User: A phenylalanine sits beside an arginine on a loop of my target, subunit IIB of a PTS sugar transporter from the Terrabacteria group.

The target sequence is MNILLACSSGMSTSLVVKKMQEAAAKRNLECKIWAVAQDKVEEEMKKADVLLIGPQMRFLKQKFETMAKEIGINMDIIKPMDYGRCDGNAILDAAIDLIKE

The starting 84-residue minibinder is SSPTDEALAVIIQIQELLEHGEEEAKNLRKVKDEDLKEIKNPELREIPRKLVKIAKSGKLDRKEIEKLLKEAERIEKRIEKANQ

Predicted starting complex, target first:
Amino acid sequence: MNILLACSSGMSTSLVVKKMQEAAAKRNLECKIWAVAQDKVEEEMKKADVLLIGPQMRFLKQKFETMAKEIGINMDIIKPMDYGRCDGNAILDAAIDLIKE
Amino acid sequence: SSPTDEALAVIIQIQELLEHGEEEAKNLRKVKDEDLKEIKNPELREIPRKLVKIAKSGKLDRKEIEKLLKEAERIEKRIEKANQ
Repeated sequence: MNILLACSSGMSTSLVVKKMQEAAAKRNLECKIWAVAQDKVEEEMKKADVLLIGPQMRFLKQKFETMAKEIGINMDIIKPMDYGRCDGNAILDAAIDLIKE
Repeated sequence: SSPTDEALAVIIQIQELLEHGEEEAKNLRKVKDEDLKEIKNPELREIPRKLVKIAKSGKLDRKEIEKLLKEAERIEKRIEKANQ
């Protein structure tokens, strides 16, 4: 599974990625989980099975939704509570659910 | 989404500005007034409007931004209590 996160800046999203990687490892799931800045999303999402965007980028949802549709993947905004807590399990669950749709 | 989700998203946006400065300010400067109308709570809506003004001013006054964080946290707590 290839899970892409989009961020407006690097550091907060890096912790979320780390927590998601830890959750995937505990489940014995083979996941590639990485984050890119906004301007790299269009290029990187071609390698992804799903796109998640941070709540600070919520106003860009429609733009990324259109891009995701063009390449045949689902996307959503990370729930603010999960992002704020860095809840790697909940965010990983949301990503898996989107892939299965 | 839910009123609680929107308040938390505003809090996260302020925290990102405090932590990442100009990187987040660049993204705030792209936010249009149309986008802010999606925030249904008028008191909450004013906070991102002020953040956009701060970002456009070129002066990221930490005390002013922290004051907005406290205001957003107060609004979030009020919304949370109302939903109980």

How do they meet?

Advisor: The structures and binding outcomes here are all computed, not measured. The binder's first helix runs past the target's Pro80, Pro55 and Arg58 toward Ser8 and Ser9, while the binder's Val31, Asp35 and Leu36 gather around the target's Phe59. Each variant is compared with the template, the best design so far.

User: In that first helix, Leu8 touches the target's Pro80 and Met81, and Ala9 its Arg58. Is L8V+A9G likely to harm binding?

Advisor: Yes, it is likely harmful. Val8 loses Met81, Gly9 only grazes the target, and the binder's Gln13 loses its hydrogen bond to Arg58, though new contacts form elsewhere. Both mutations remove nonpolar surface and suit a helix less well, so either could be responsible.

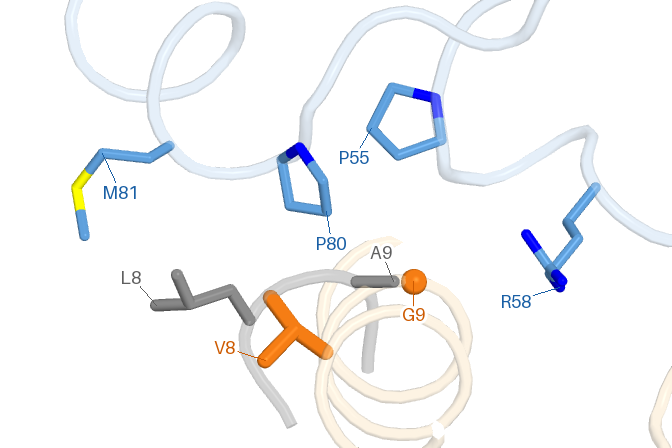
L8V+A9G near the target's Pro80, Met81 and Arg58, with old side chains gray, new ones orange and target residues blue. Throughout, dashed lines are the polar contacts of just the one model drawn; the description keeps to bonds found in a majority of the models.

User: Ile12, a turn along, rests against the target's Pro55, Pro80 and Tyr83. Would I12V make a poorer binder?

Advisor: No, it is predicted to be about as good. Valine gives up Pro80 but keeps Pro55 and Tyr83, which apparently suffices. The template retains isoleucine.

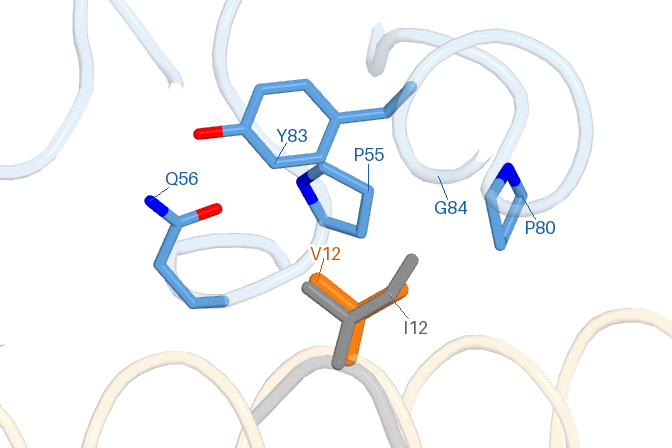
I12V among the target's Pro55, Pro80 and Tyr83.

User: Glu16 hydrogen-bonds to the target's Ser12 and touches its Gln56. How would you classify E16L?

Advisor: As strongly affinity-reducing in the prediction, with no reliable bound arrangement. Leucine's side chain cannot accept hydrogen bonds, so it probably suits this serine-rich patch poorly.

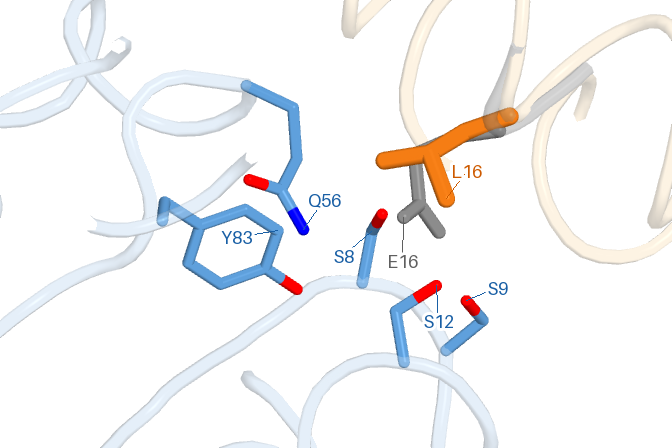
E16L near the target's Ser8, Ser12 and Gln56.

User: Leu8 meets the target's Pro80 and Met81, and Leu36, in the third helix, its Phe59. With L8V+L36W, would binding suffer?

Advisor: Yes, predicted binding suffers badly, and the binder's placement becomes uncertain. Tryptophan may crowd Phe59, but L8V also appeared in an earlier setback, so the blame cannot be assigned.

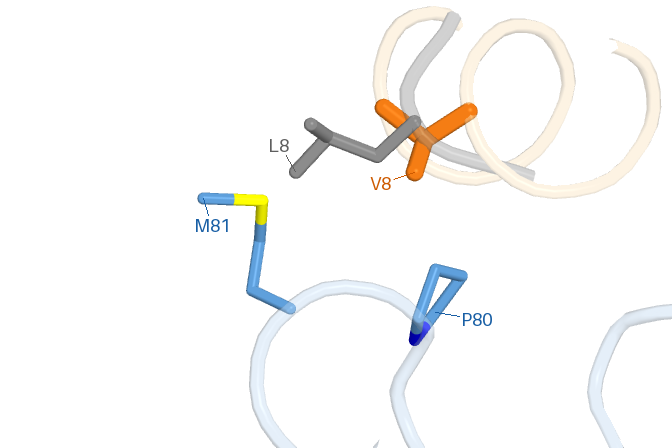
The L8V mutation beside the target's Pro80 and Met81.

User: Back at Ile12, between the target's prolines and Tyr83, is I12F likely to be harmful?

Advisor: Yes, likely very harmful, with no convincing complex. Since valine is tolerated, this spot seems to accept a compact branched side chain but lack room for a ring.

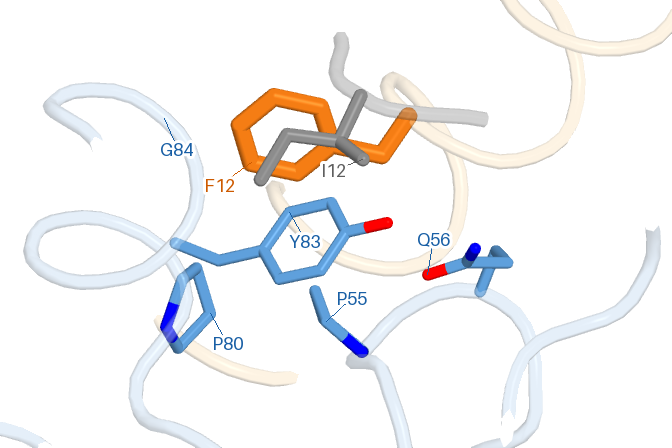
I12F amid the target's Pro55, Pro80 and Tyr83.

User: Asp5, early in the first helix, touches the target's Pro80. Suppose D5N were present: a poorer binder?

Advisor: Yes, a poorer one by prediction. Asn5 still touches Pro80, so contacts don't explain it. The negative charge may help, perhaps by stabilizing the start of the helix.

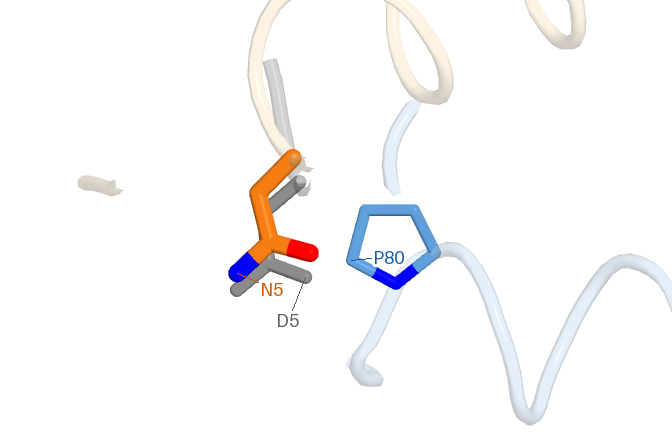
D5N next to the target's Pro80.

User: At that helix's far end, His20 lies against the target's Ser9. Classify H20V.

Advisor: It is predicted to be affinity-enhancing and becomes the template. Val20 touches the target's Ser8, whose hydrogen-bond partner switches from the binder's Glu24 to Glu16. The binder's Glu19 now meets Gly10 and hydrogen-bonds to the backbone of Met11. The smaller residue may let these glutamates settle against the target.

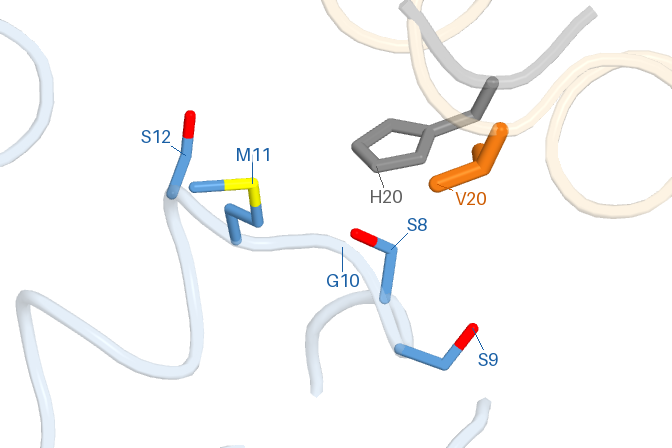
H20V beside the target's Ser8, Ser9 and Gly10.

User: Val10, in the first helix, grazes the target's Arg58, and Val31, in a loop, contacts its Phe59. If V10E+V31L were made, would binding suffer?

Advisor: Yes, severely in the prediction, which yields no dependable docking. Glutamate could in principle pair with arginine, but it might disturb the binder's own packing, or leucine might fit Phe59 poorly.

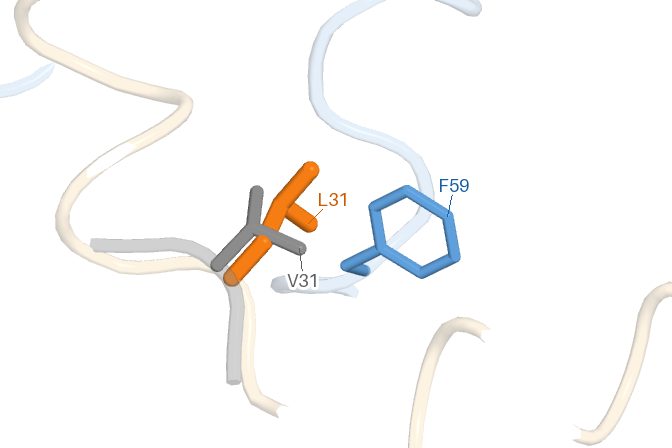
V31L by the target's Phe59, with the variant overlaid on the template's pose.

User: Val10 grazes Arg58, and the loop residue Ile39 brushes both Arg58 and Phe59 on the target. Is V10A+I39V likely to be harmful?

Advisor: No, it is likely very beneficial, and both mutations join H20V in the template. Ala10 still only skims Arg58, but the binder's Val39 and Pro48 now sit against Phe59, and Ala9 reaches Pro80. Meanwhile Glu16 loses the target's Gln56 and Tyr83, and Val20 loses Ser8. Smaller side chains may allow closer seating around Phe59, though neither mutation can be credited alone.

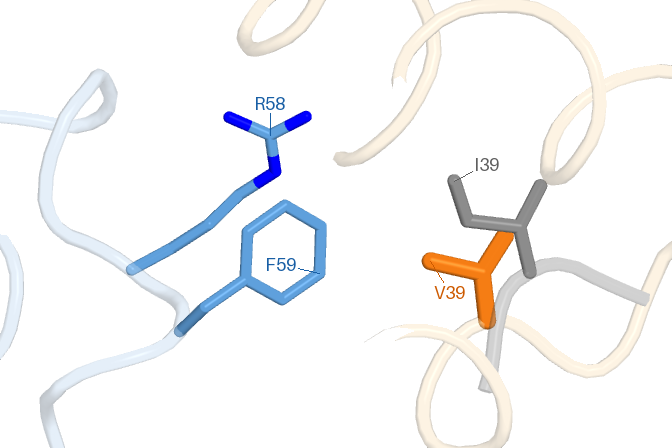
I39V near the target's Arg58 and Phe59.

User: In this template, Asp5 touches the target's Pro80 and Leu8 its Met81. Would D5S+L8A make a poorer binder?

Advisor: Yes, a poorer one is expected. Ser5 hardly reaches Pro80, and Ala8 contacts Pro80 instead of Met81. The binder's Glu6 loses its salt bridge to Arg58, and its Lys30 approaches the target's like-charged Lys63. The shortened side chains may let the binder shift.

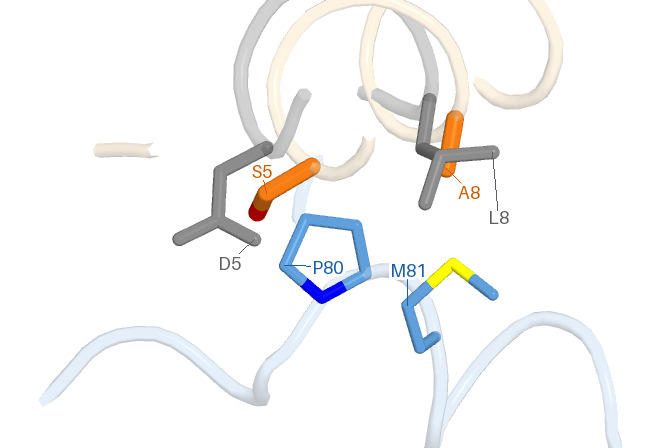
D5S+L8A beside the target's Pro80 and Met81.

User: Glu24, in the second helix, only brushes the target's Gln56. Where does E24F fall?

Advisor: It is modelled as strongly affinity-reducing, with no trustworthy binding mode. So light a contact explains little, but a large hydrophobic ring may be unwelcome in these polar surroundings.

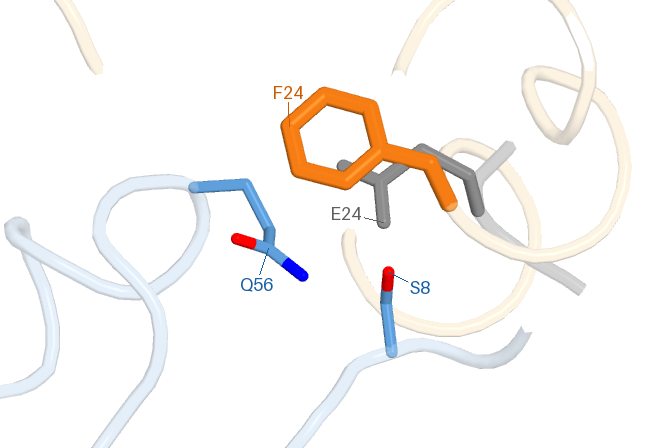
E24F near the target's Ser8 and Gln56.

User: Val31 and Asp35 both flank the target's Phe59. Would binding suffer with V31K+D35V?

Advisor: Yes, it is predicted to suffer greatly, and the complex is left unresolved. Lysine brings positive charge near the target's Arg58, while valine removes a negative charge and may weaken the third helix. Either could matter.

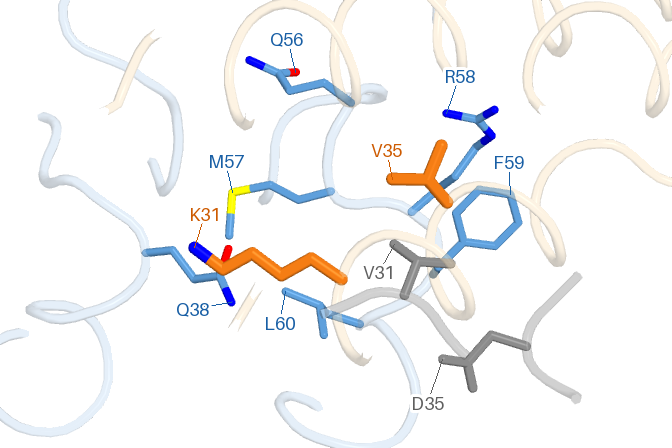
V31K+D35V around the target's Arg58 and Phe59, with the variant overlaid on the template's pose.

User: Again starting from Glu24, near the target's Gln56, and Val31, against its Phe59, is E24L+V31F likely to be harmful?

Advisor: Yes, likely very harmful, with no credible placement. Both substitutions tried at 24 are hydrophobic, and all those at 31 are larger than valine. That suggests preferences, although position 31 never changes alone.

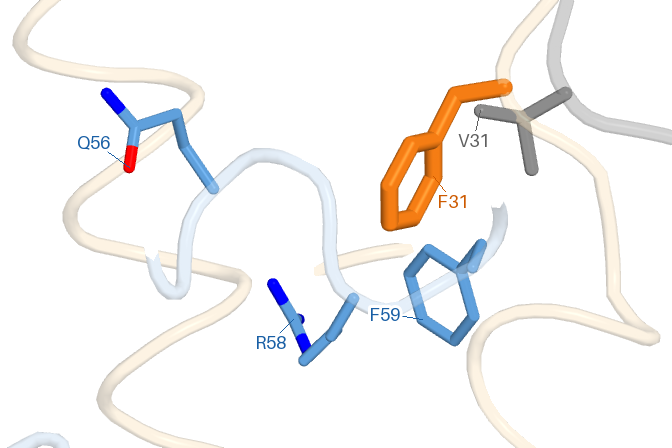
V31F beside the target's Phe59, with the variant overlaid on the template's pose.

User: Ala9 contacts the target's Arg58 and Pro80, and Val39 its Phe59. Suppose A9D+V39I were present: a poorer binder?

Advisor: Yes, predicted to be far poorer, without a well-defined complex. Aspartate may be too large or polar for this spot despite the nearby arginine, and restoring isoleucine may undo the fit around Phe59.

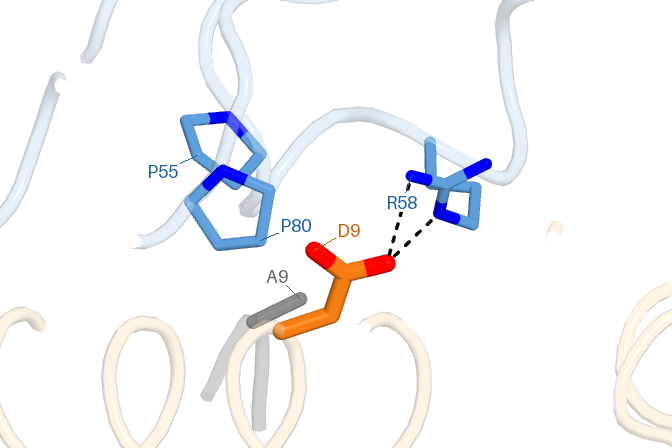
A9D among the target's Pro55, Arg58 and Pro80.

User: And A9S alone, at the same spot between the target's Arg58 and Pro80? How is that classified?

Advisor: As affinity-reducing, by prediction. Ser9 keeps Arg58 but loses Pro80, and the binder's Glu6 no longer lies along Arg58. Together with the glycine and aspartate variants, this suggests a preference for a small nonpolar side chain.

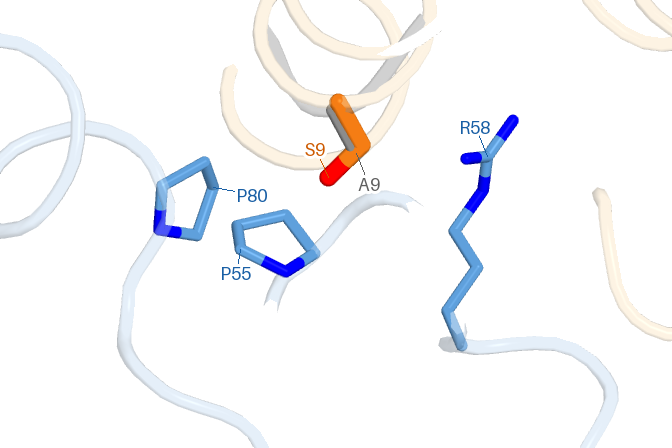
A9S near the target's Arg58 and Pro80.

User: Asn27, in the second helix, just reaches the target's Gln38. With N27H, would binding suffer?

Advisor: No, it is expected to hold steady, and the template keeps asparagine. His27 hydrogen-bonds to Gln38 and the backbone of Gln56, and touches Met57 and Leu60. These additions bring no clear gain, perhaps because burying polar groups has a cost.

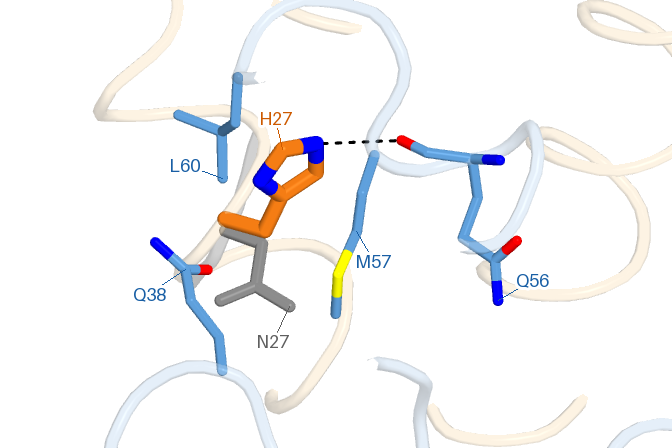
N27H among the target's Gln38, Gln56, Met57 and Leu60.

User: Glu6, in the first helix, forms a salt bridge with the target's Arg58, and Glu38, in the third, brushes Arg58 and Phe59. Is E6V+E38F likely to be harmful?

Advisor: Yes, likely very harmful. Val6 scarcely reaches Arg58, although Phe38 leans against it. Removing the salt bridge and both negative charges beside the arginine is a plausible cause, but the mutations are not separated.

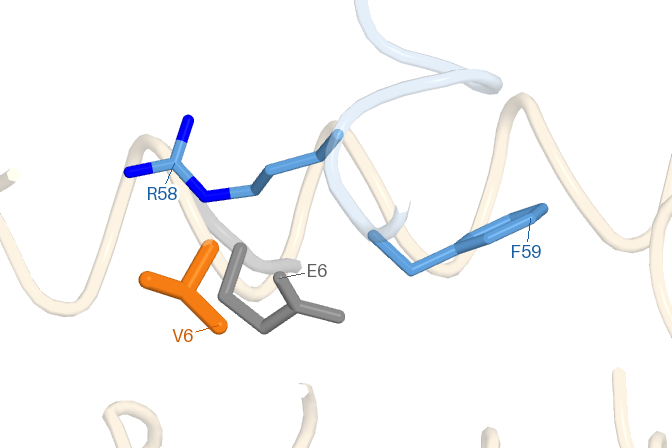
E6V near the target's Arg58 and Phe59.

User: Which design is best overall?

Advisor: The one carrying V10A+H20V+I39V, which has a confidently modelled interface and is predicted to bind far better than the start.

Its sequence is SSPTDEALAAIIQIQELLEVGEEEAKNLRKVKDEDLKEVKNPELREIPRKLVKIAKSGKLDRKEIEKLLKEAERIEKRIEKANQ

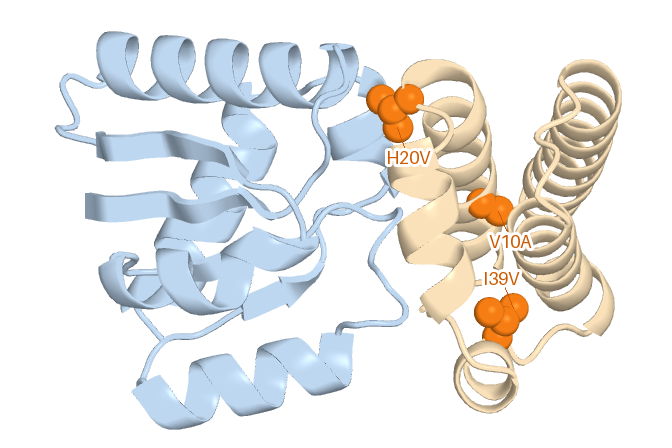
The final complex, with the target pale blue, the binder pale orange and side chains that differ from the start as orange spheres.

User: What does this target want from a binder?

Advisor: The predictions favor compact nonpolar side chains at its hydrophobic spots. The target's Phe59 is surrounded by the binder's Val31, Leu36, Val39 and Pro48, with Asp35 alongside. The patch of Pro55, Pro80, Met81 and Tyr83 takes leucine at binder position 8, alanine at 9 and isoleucine or valine at 12, with aspartate preferred at 5.

Its polar spots call for polar partners: the binder's Glu6 and Gln13 for Arg58, and Glu16, Glu19 and Glu23 for the stretch from Ser8 to Met11. Valine is favored over histidine at 20, and Ala10 is favored together with Val39.

The predictions argue against a ring at 12, polarity at 9, and hydrophobic replacements for Glu16 or Glu24. From paired mutations, they more tentatively discourage enlarging residues around Phe59 or stripping negative charge from beside Arg58.